# Fitting a minibinder to an HMG box

Our target is a bacterial HMG box domain-containing protein, and the sequence we work with may be just one domain of it.

Target sequence: MTTTQQIVNQFTTNVDTEKEYTRAELGKILTQVYHEITSDKKVKTEKKPKKEKKEKSDDDEPKKKREPTAYNLFVKEQMPLIKEEFPELSRQDLMRKVGEAWKASKE

Starting minibinder, 93 residues: SGVEEEFLRRLRRVLRRAPERLRYEIVELFEIKFERQRDLAREGYNPYQLEDAFDLFLEFIREYFEYYPEIFREVERFLRRNMPVLIRYFLNN

Predicted structure:
Amino acid sequence: MTTTQQIVNQFTTNVDTEKEYTRAELGKILTQVYHEITSDKKVKTEKKPKKEKKEKSDDDEPKKKREPTAYNLFVKEQMPLIKEEFPELSRQDLMRKVGEAWKASKE
Amino acid sequence: SGVEEEFLRRLRRVLRRAPERLRYEIVELFEIKFERQRDLAREGYNPYQLEDAFDLFLEFIREYFEYYPEIFREVERFLRRNMPVLIRYFLNN
Repeated sequence: MTTTQQIVNQFTTNVDTEKEYTRAELGKILTQVYHEITSDKKVKTEKKPKKEKKEKSDDDEPKKKREPTAYNLFVKEQMPLIKEEFPELSRQDLMRKVGEAWKASKE
Repeated sequence: SGVEEEFLRRLRRVLRRAPERLRYEIVELFEIKFERQRDLAREGYNPYQLEDAFDLFLEFIREYFEYYPEIFREVERFLRRNMPVLIRYFLNN
């Protein structure tokens, strides 16, 4: 299957043919599709850190097995709980609420 | 006029190819994060701990970039490149 065929197929999948789009909206969709298809092997497979990129950032020491900070532990524990309790909060309000809880936990 | 404002101005350029809604949301999240980082610095967190808090923030915002992974990589690189300046600013403000 050619790259052009892949782009056409993906564009058809991403476009709702029952909806009217402006030229600008269709252009954005096409650009996004083109970018996804032409870098498809990077995006899909890069999570498998098997392609060396400049992964050799060895200027730092190999150790780093450091205990998480109290703040990081608190956020990791509390953010899912607060999101479950207030599922309609925006990401911004979620961050604010977690921050408020952290300040309260320290007083 | 400040270090935070300059960072946010440049961040908007890093996000220029993202949808406008995404750009506004990410910039606002960074503003909220900067307030938190300032508080952490005043609580005595050292530079490495402040960096760890930024790393967690990057994980938190990564999901916004599902369809824009290259833009997320640019944001991450931009933050890391400016991390020493930001941390010094938060510790010395």

The site is mostly helical. Target residues Tyr71, Val75, Met95 and Trp102 offer nonpolar surface, while Arg66, Arg91, Arg96 and several lysines supply positive charge. The binder faces them mainly with its second and third helices.

Every structure and binding outcome here is a computed prediction, with no measured affinity behind it. Each round edits the best design so far, which we call the incumbent.

## Around the turn into helix 3

In round 1, if Tyr48Gln is made, the binder is predicted to bind better. The tyrosine, on binder helix 3, only grazes target Arg66, whereas glutamine settles against it. A slimmer, flexible polar side chain may fit more easily beside this charged loop residue. Gln48 joins the incumbent.

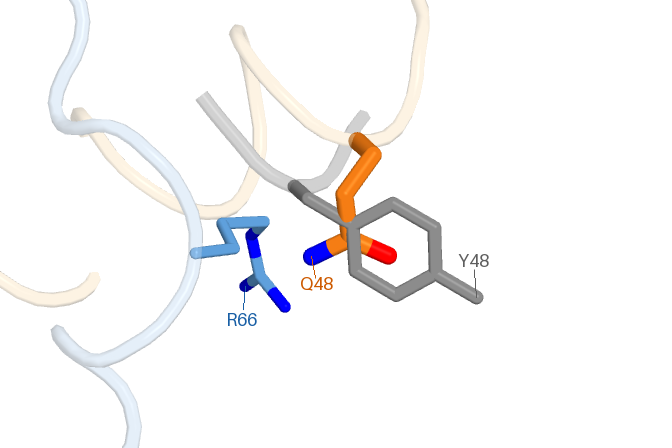
Tyr48Gln beside target Arg66, with the old side chain gray, the new one orange and target residues blue. In every panel, a dashed line is a polar contact in that particular model; the text goes by what most predictions agree on, which may be fewer bonds.

Round 2's mutant, Glu43Trp with Arg73His, should bind far less avidly than the incumbent. Binder Glu43, on helix 2, hydrogen-bonds to target Trp102 and forms a salt bridge with target Lys106, while binder Arg73, on helix 4, has no stable contact. The variant finds no reliable pose. Losing the acid is the natural suspect, but we cannot separate the edits, and both are dropped.

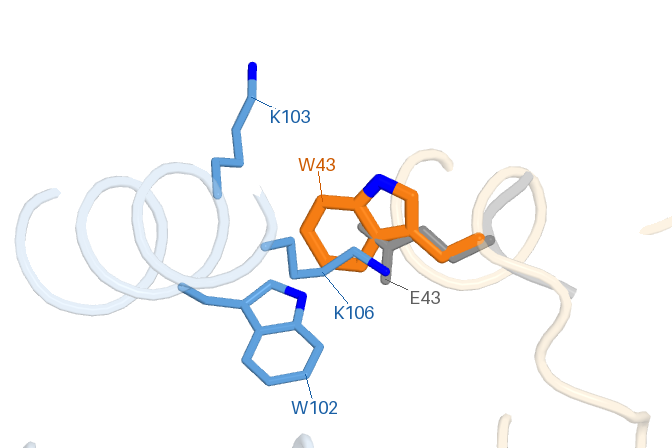
Glu43Trp laid onto the earlier pose, with target Trp102, Lys103 and Lys106.

In round 3, Gln49Lys produces much looser predicted binding. The glutamine, on binder helix 3, rests against target Thr69, and with lysine the model cannot place the binder confidently. Perhaps this spot suits glutamine's size and neutral amide, and added positive charge is unwelcome on so basic a target. We keep Gln49.

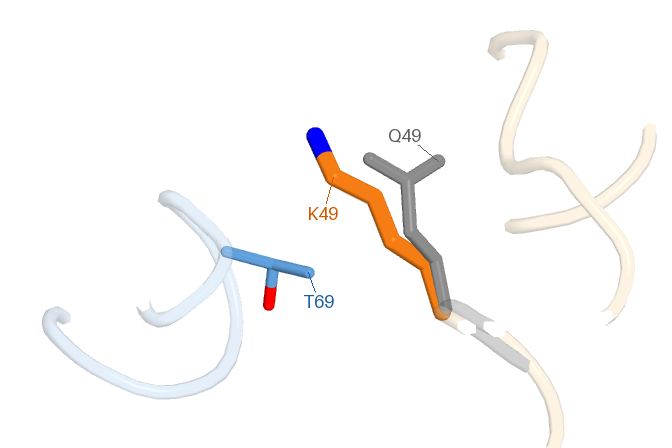
Gln49Lys laid onto the earlier pose, with target Thr69.

If we introduce Glu66Asp in round 4, what we see is steady predicted binding. Neither acid makes a lasting target contact from this binder loop, so shortening the side chain probably matters little. The incumbent stays.

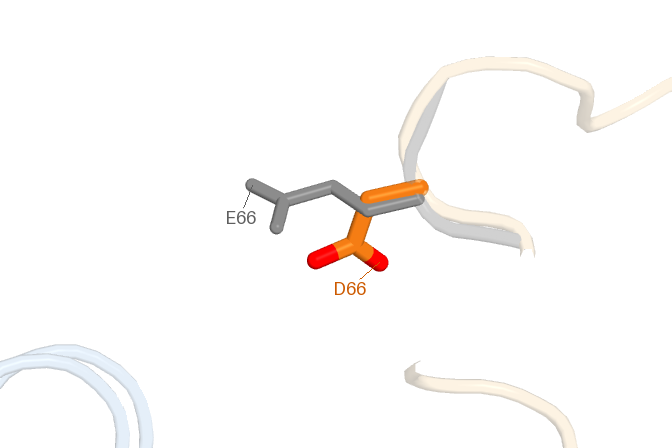
Glu66Asp, with the old binder laid onto the new pose and no target residue close enough to draw.

## The face toward Gln92 and Met95

If Glu25Lys is introduced in round 5, the predicted verdict is severe impairment. Both side chains merely brush target Gln92 from binder helix 2, yet the pose shifts. That contact does not explain the loss, though the reversed charge may be repelled by the target's arginines. Glu25 stays.

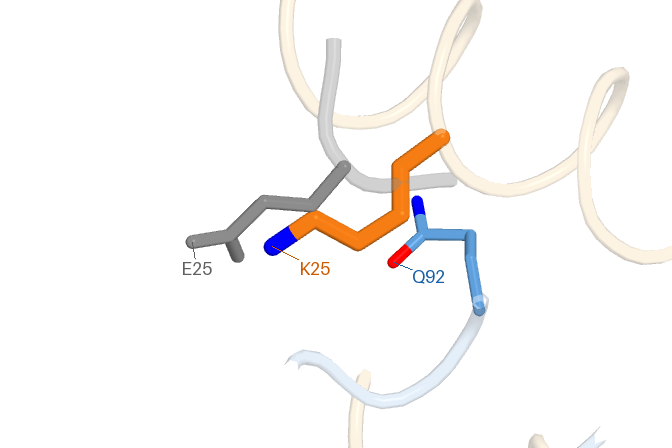
Glu25Lys beside target Gln92.

If Glu28Phe is made in round 6, the binder is expected to bind far worse. This helix 2 glutamate lies against target Gln92 and forms a salt bridge with target Arg96. With phenylalanine, no dependable pose emerges. The lost charge or the bulky ring in polar surroundings could be responsible, and we discard the edit.

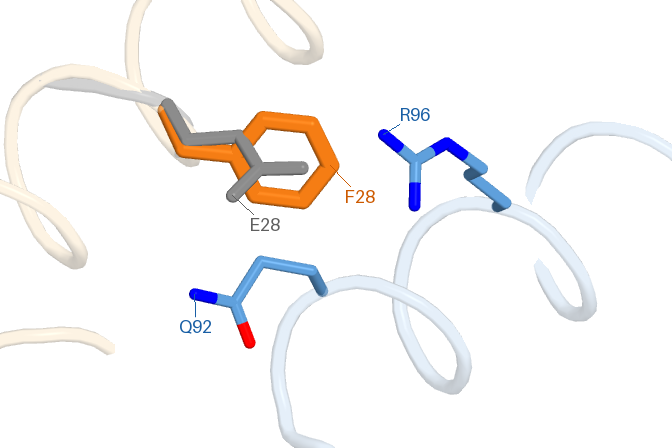
Glu28Phe laid onto the earlier pose, with target Gln92 and Arg96.

Round 7's Phe57Asn mutant should bind much less avidly. The ring on binder helix 3 presses against target Met95, a classic pairing of aromatic and sulfur-bearing side chains. Asparagine leaves the pose uncertain, plausibly because a small amide cannot replace that nonpolar surface. We keep Phe57.

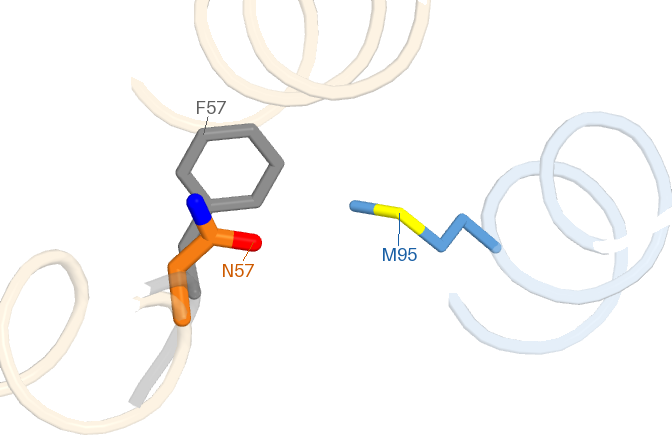
Phe57Asn beside target Met95.

In round 8, Lys33Gln with Asp39Gly produces tighter predicted binding. Both sit on binder helix 2. Lys33 leans on target Met95, while the glutamine only skims Met95 and Tyr71 of the target. Binder Asp39 grazes target Lys103, and glycine makes no stable contact. Binder Glu43 also stops packing against target Lys106.

So the contacts thin out and do not explain the gain. Removing a charge beside the methionine might help, but neither edit is tested alone. Both join the incumbent.

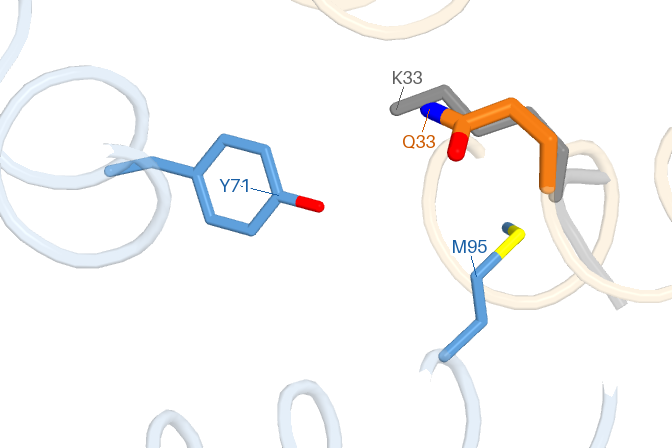
Lys33Gln beside target Tyr71 and Met95.

If we introduce Ala18Leu in round 9, we see predicted binding hold steady. Neither residue engages the target from this binder loop, so the extra nonpolar surface apparently has nothing to meet. Ala18 stays.

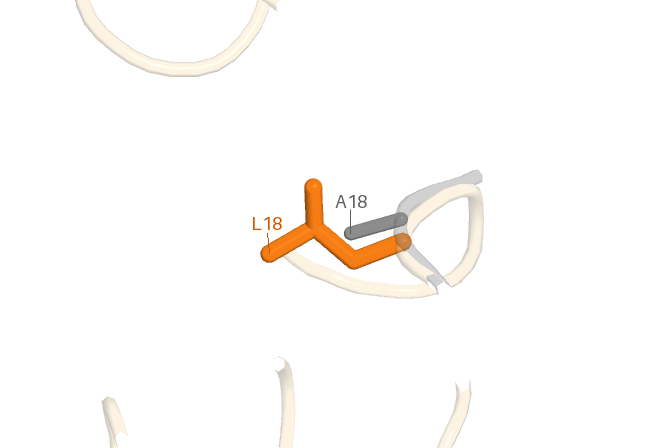
Ala18Leu, with the old binder laid onto the new pose and no target residue close enough to draw.

## The surface around Tyr71 and Asn72

If Asp52Leu and Leu56Ser are introduced on binder helix 3 in round 10, the predicted verdict is heavy impairment. Leu52 preserves the backbone hydrogen bond to target Asn72 but loses the aspartate's salt bridge with target Arg66. Binder Leu56 nestles against target Asn72, Val75 and Lys76, whereas serine offers just a hydrogen bond to Asn72.

The pose moves, binder Gln48 leaves target Arg66, and binder Arg36 loses its hydrogen bond to the backbone of target Gly99. Either edit could be costly, and neither is kept.

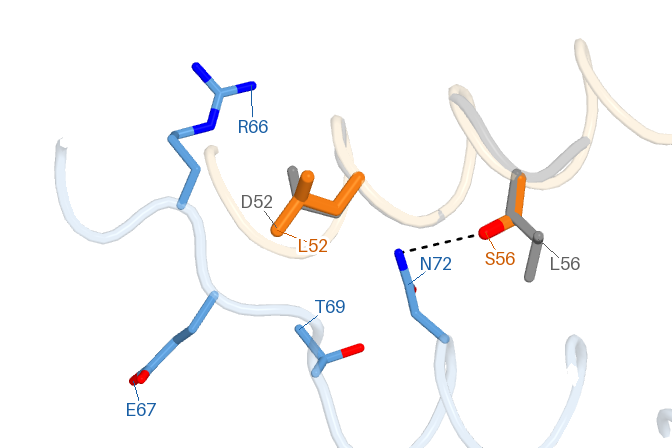
Asp52Leu and Leu56Ser, with the old binder laid onto the new pose, near target Arg66, Glu67, Thr69 and Asn72.

If Arg36Ile is made in round 11, the binder is predicted to bind far worse. From helix 2, the arginine lies along target Tyr71 and Lys103 and reaches the backbone of target Gly99. Isoleucine retains only Tyr71, and the pose shifts. The position seems to need arginine's reach and polar tip, so Arg36 stays.

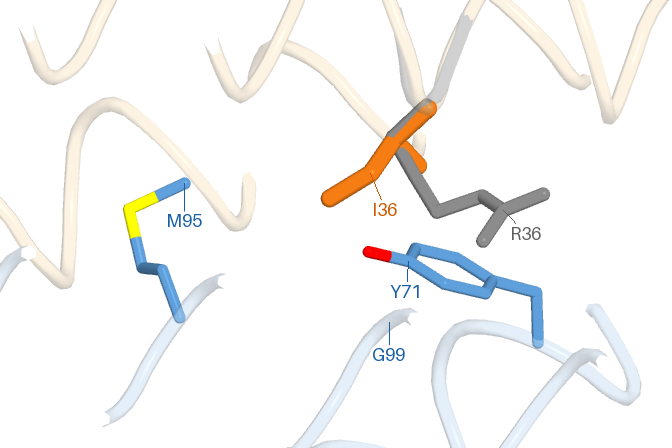
Arg36Ile, with the old binder laid onto the new pose, near target Tyr71, Met95 and Gly99.

The Leu40Ser mutant of round 12 should bind far less avidly. Binder Leu40, another turn along helix 2, sits against the rings of target Tyr71 and Trp102. Serine yields no trustworthy pose, probably because it is too small and polar to cover them. We keep the leucine.

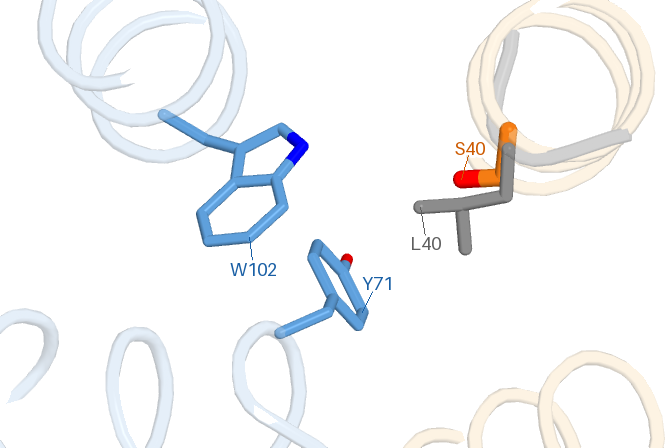
Leu40Ser laid onto the earlier pose, with target Tyr71 and Trp102.

In round 13, Arg36Glu with Phe57Tyr produces much looser predicted binding. Glutamate shortens and reverses the charge of the side chain spanning target Tyr71, Gly99 and Lys103, while tyrosine adds a hydroxyl to the ring on target Met95. The model settles on no convincing pose. Both positions have already proved sensitive, so we cannot assign blame, and both edits are dropped.

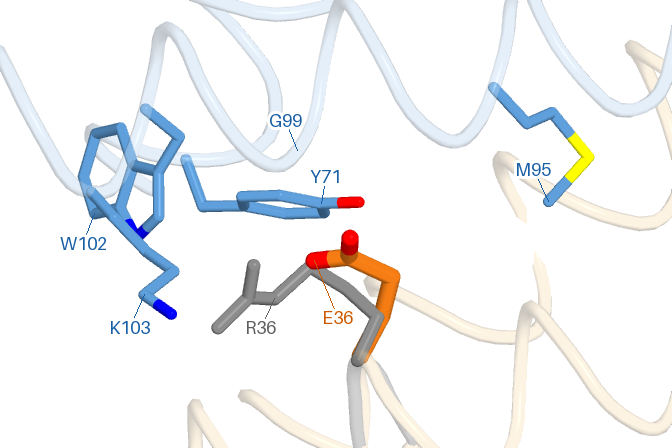
Arg36Glu laid onto the earlier pose, with target Tyr71, Met95, Gly99, Trp102 and Lys103.

If we introduce Leu56Phe in round 14, we see far looser predicted binding. Leucine fits against target Asn72, Val75 and Lys76, but phenylalanine leaves the binder without a reliable placement. The ring is nonpolar too, so size or shape is the likely problem, and a need for a close fit would also agree with round 10. Leu56 stays.

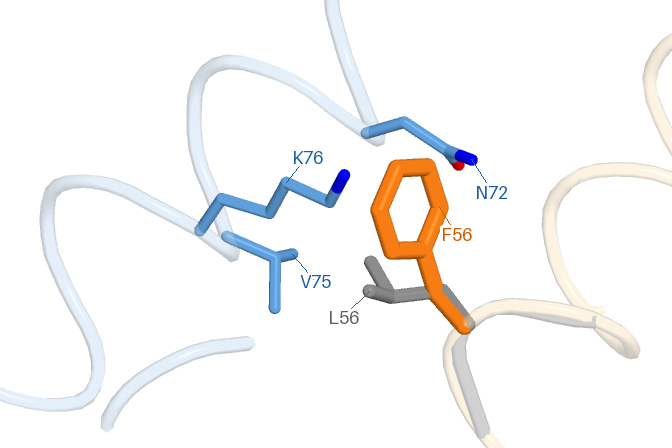
Leu56Phe laid onto the earlier pose, with target Asn72, Val75 and Lys76.

## The polar rim

If Glu28Ala is introduced in round 15, the predicted verdict is essentially no change. Alanine still touches target Gln92, but the salt bridge with target Arg96 goes. The pose shifts, and binder Arg36 loses its hydrogen bond to target Gly99. Both bonds therefore look dispensable here, which suggests that bulk was the trouble with Glu28Phe. With no gain, we keep Glu28.

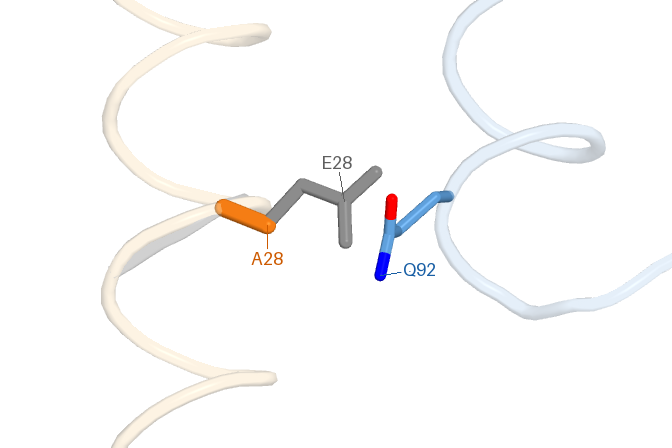
Glu28Ala, with the old binder laid onto the new pose, beside target Gln92.

If Tyr64Ser is made in round 16, the binder is expected to bind better. The tyrosine, on binder helix 3, lies against target Arg91, and serine hydrogen-bonds to it instead. The pose adjusts, and binder Glu25 gains a salt bridge with the same arginine. Removing the ring may let polar partners gather around that charge. Ser64 joins the incumbent.

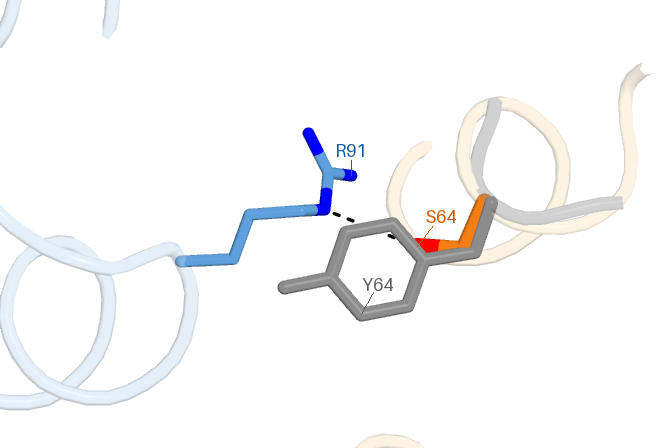
Tyr64Ser, with the old binder laid onto the new pose, beside target Arg91.

Round 17's Gln49Tyr mutant should bind less avidly than the incumbent. Glutamine touches target Thr69, and tyrosine extends that contact to target Tyr71 and Trp102. As the pose shifts, binder Tyr45 meets target Trp102, while binder Gln48 gains target Thr69 and a hydrogen bond to the backbone of target Glu67.

But other links break: binder Glu28 to target Arg96, binder Arg36 to target Lys103, and binder Glu43's hydrogen bond to target Trp102. The larger side chain seems to win local contacts by unseating helix 2. We keep Gln49.

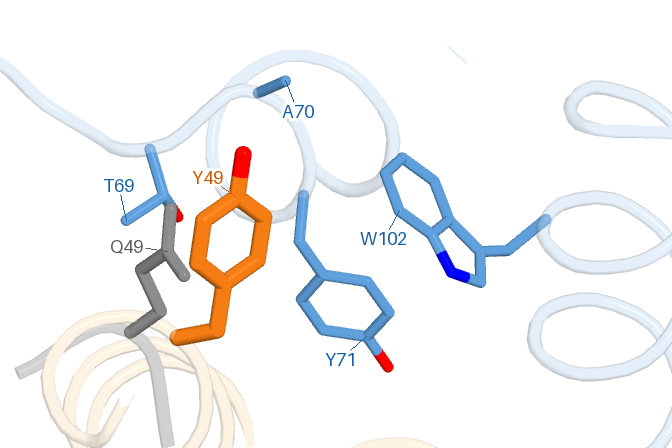
Gln49Tyr, with the old binder laid onto the new pose, near target Thr69, Ala70, Tyr71 and Trp102.

## The whole interface

The best design carries Lys33Gln, Asp39Gly, Tyr48Gln and Tyr64Ser. It is predicted to bind far better than the start, with a confidently modelled interface.

Final sequence: SGVEEEFLRRLRRVLRRAPERLRYEIVELFEIQFERQRGLAREGYNPQQLEDAFDLFLEFIRESFEYYPEIFREVERFLRRNMPVLIRYFLNN

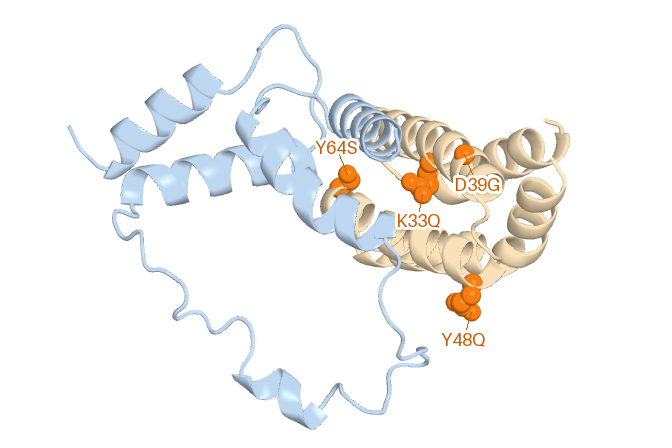
The final complex, with the target pale blue, the binder pale orange and side chains that differ from the start as orange spheres.

So what does this target want? The predictions favor a closely fitted nonpolar center: binder Leu40 on target Tyr71 and Trp102, binder Leu56 by target Val75, and binder Phe57 on target Met95. Binder Leu29, Ile32, Tyr45, Ala53 and Phe60 add packing, though no round tests them. Binder position 36 favors a long arginine, which in the final model lies along target Tyr71, Trp102 and Lys103.

At the rim, the predictions favor modest polar side chains on the binder: Gln48 by target Arg66, Gln49 by target Thr69, and Ser64 with Glu25 at target Arg91. Binder Glu43 and Asp52 pair with target Lys106 and Arg66 and look worth keeping, while Gln33 and Gly39 are favored together, though all these are tested only in double edits.

On the binder, the predictions argue against lysine at 25 or 49, aromatic bulk at 28, 49 or 56, and small polar residues at 40 or 57. They also warn us that added contacts can cost more than they bring when the rest of the interface has to move.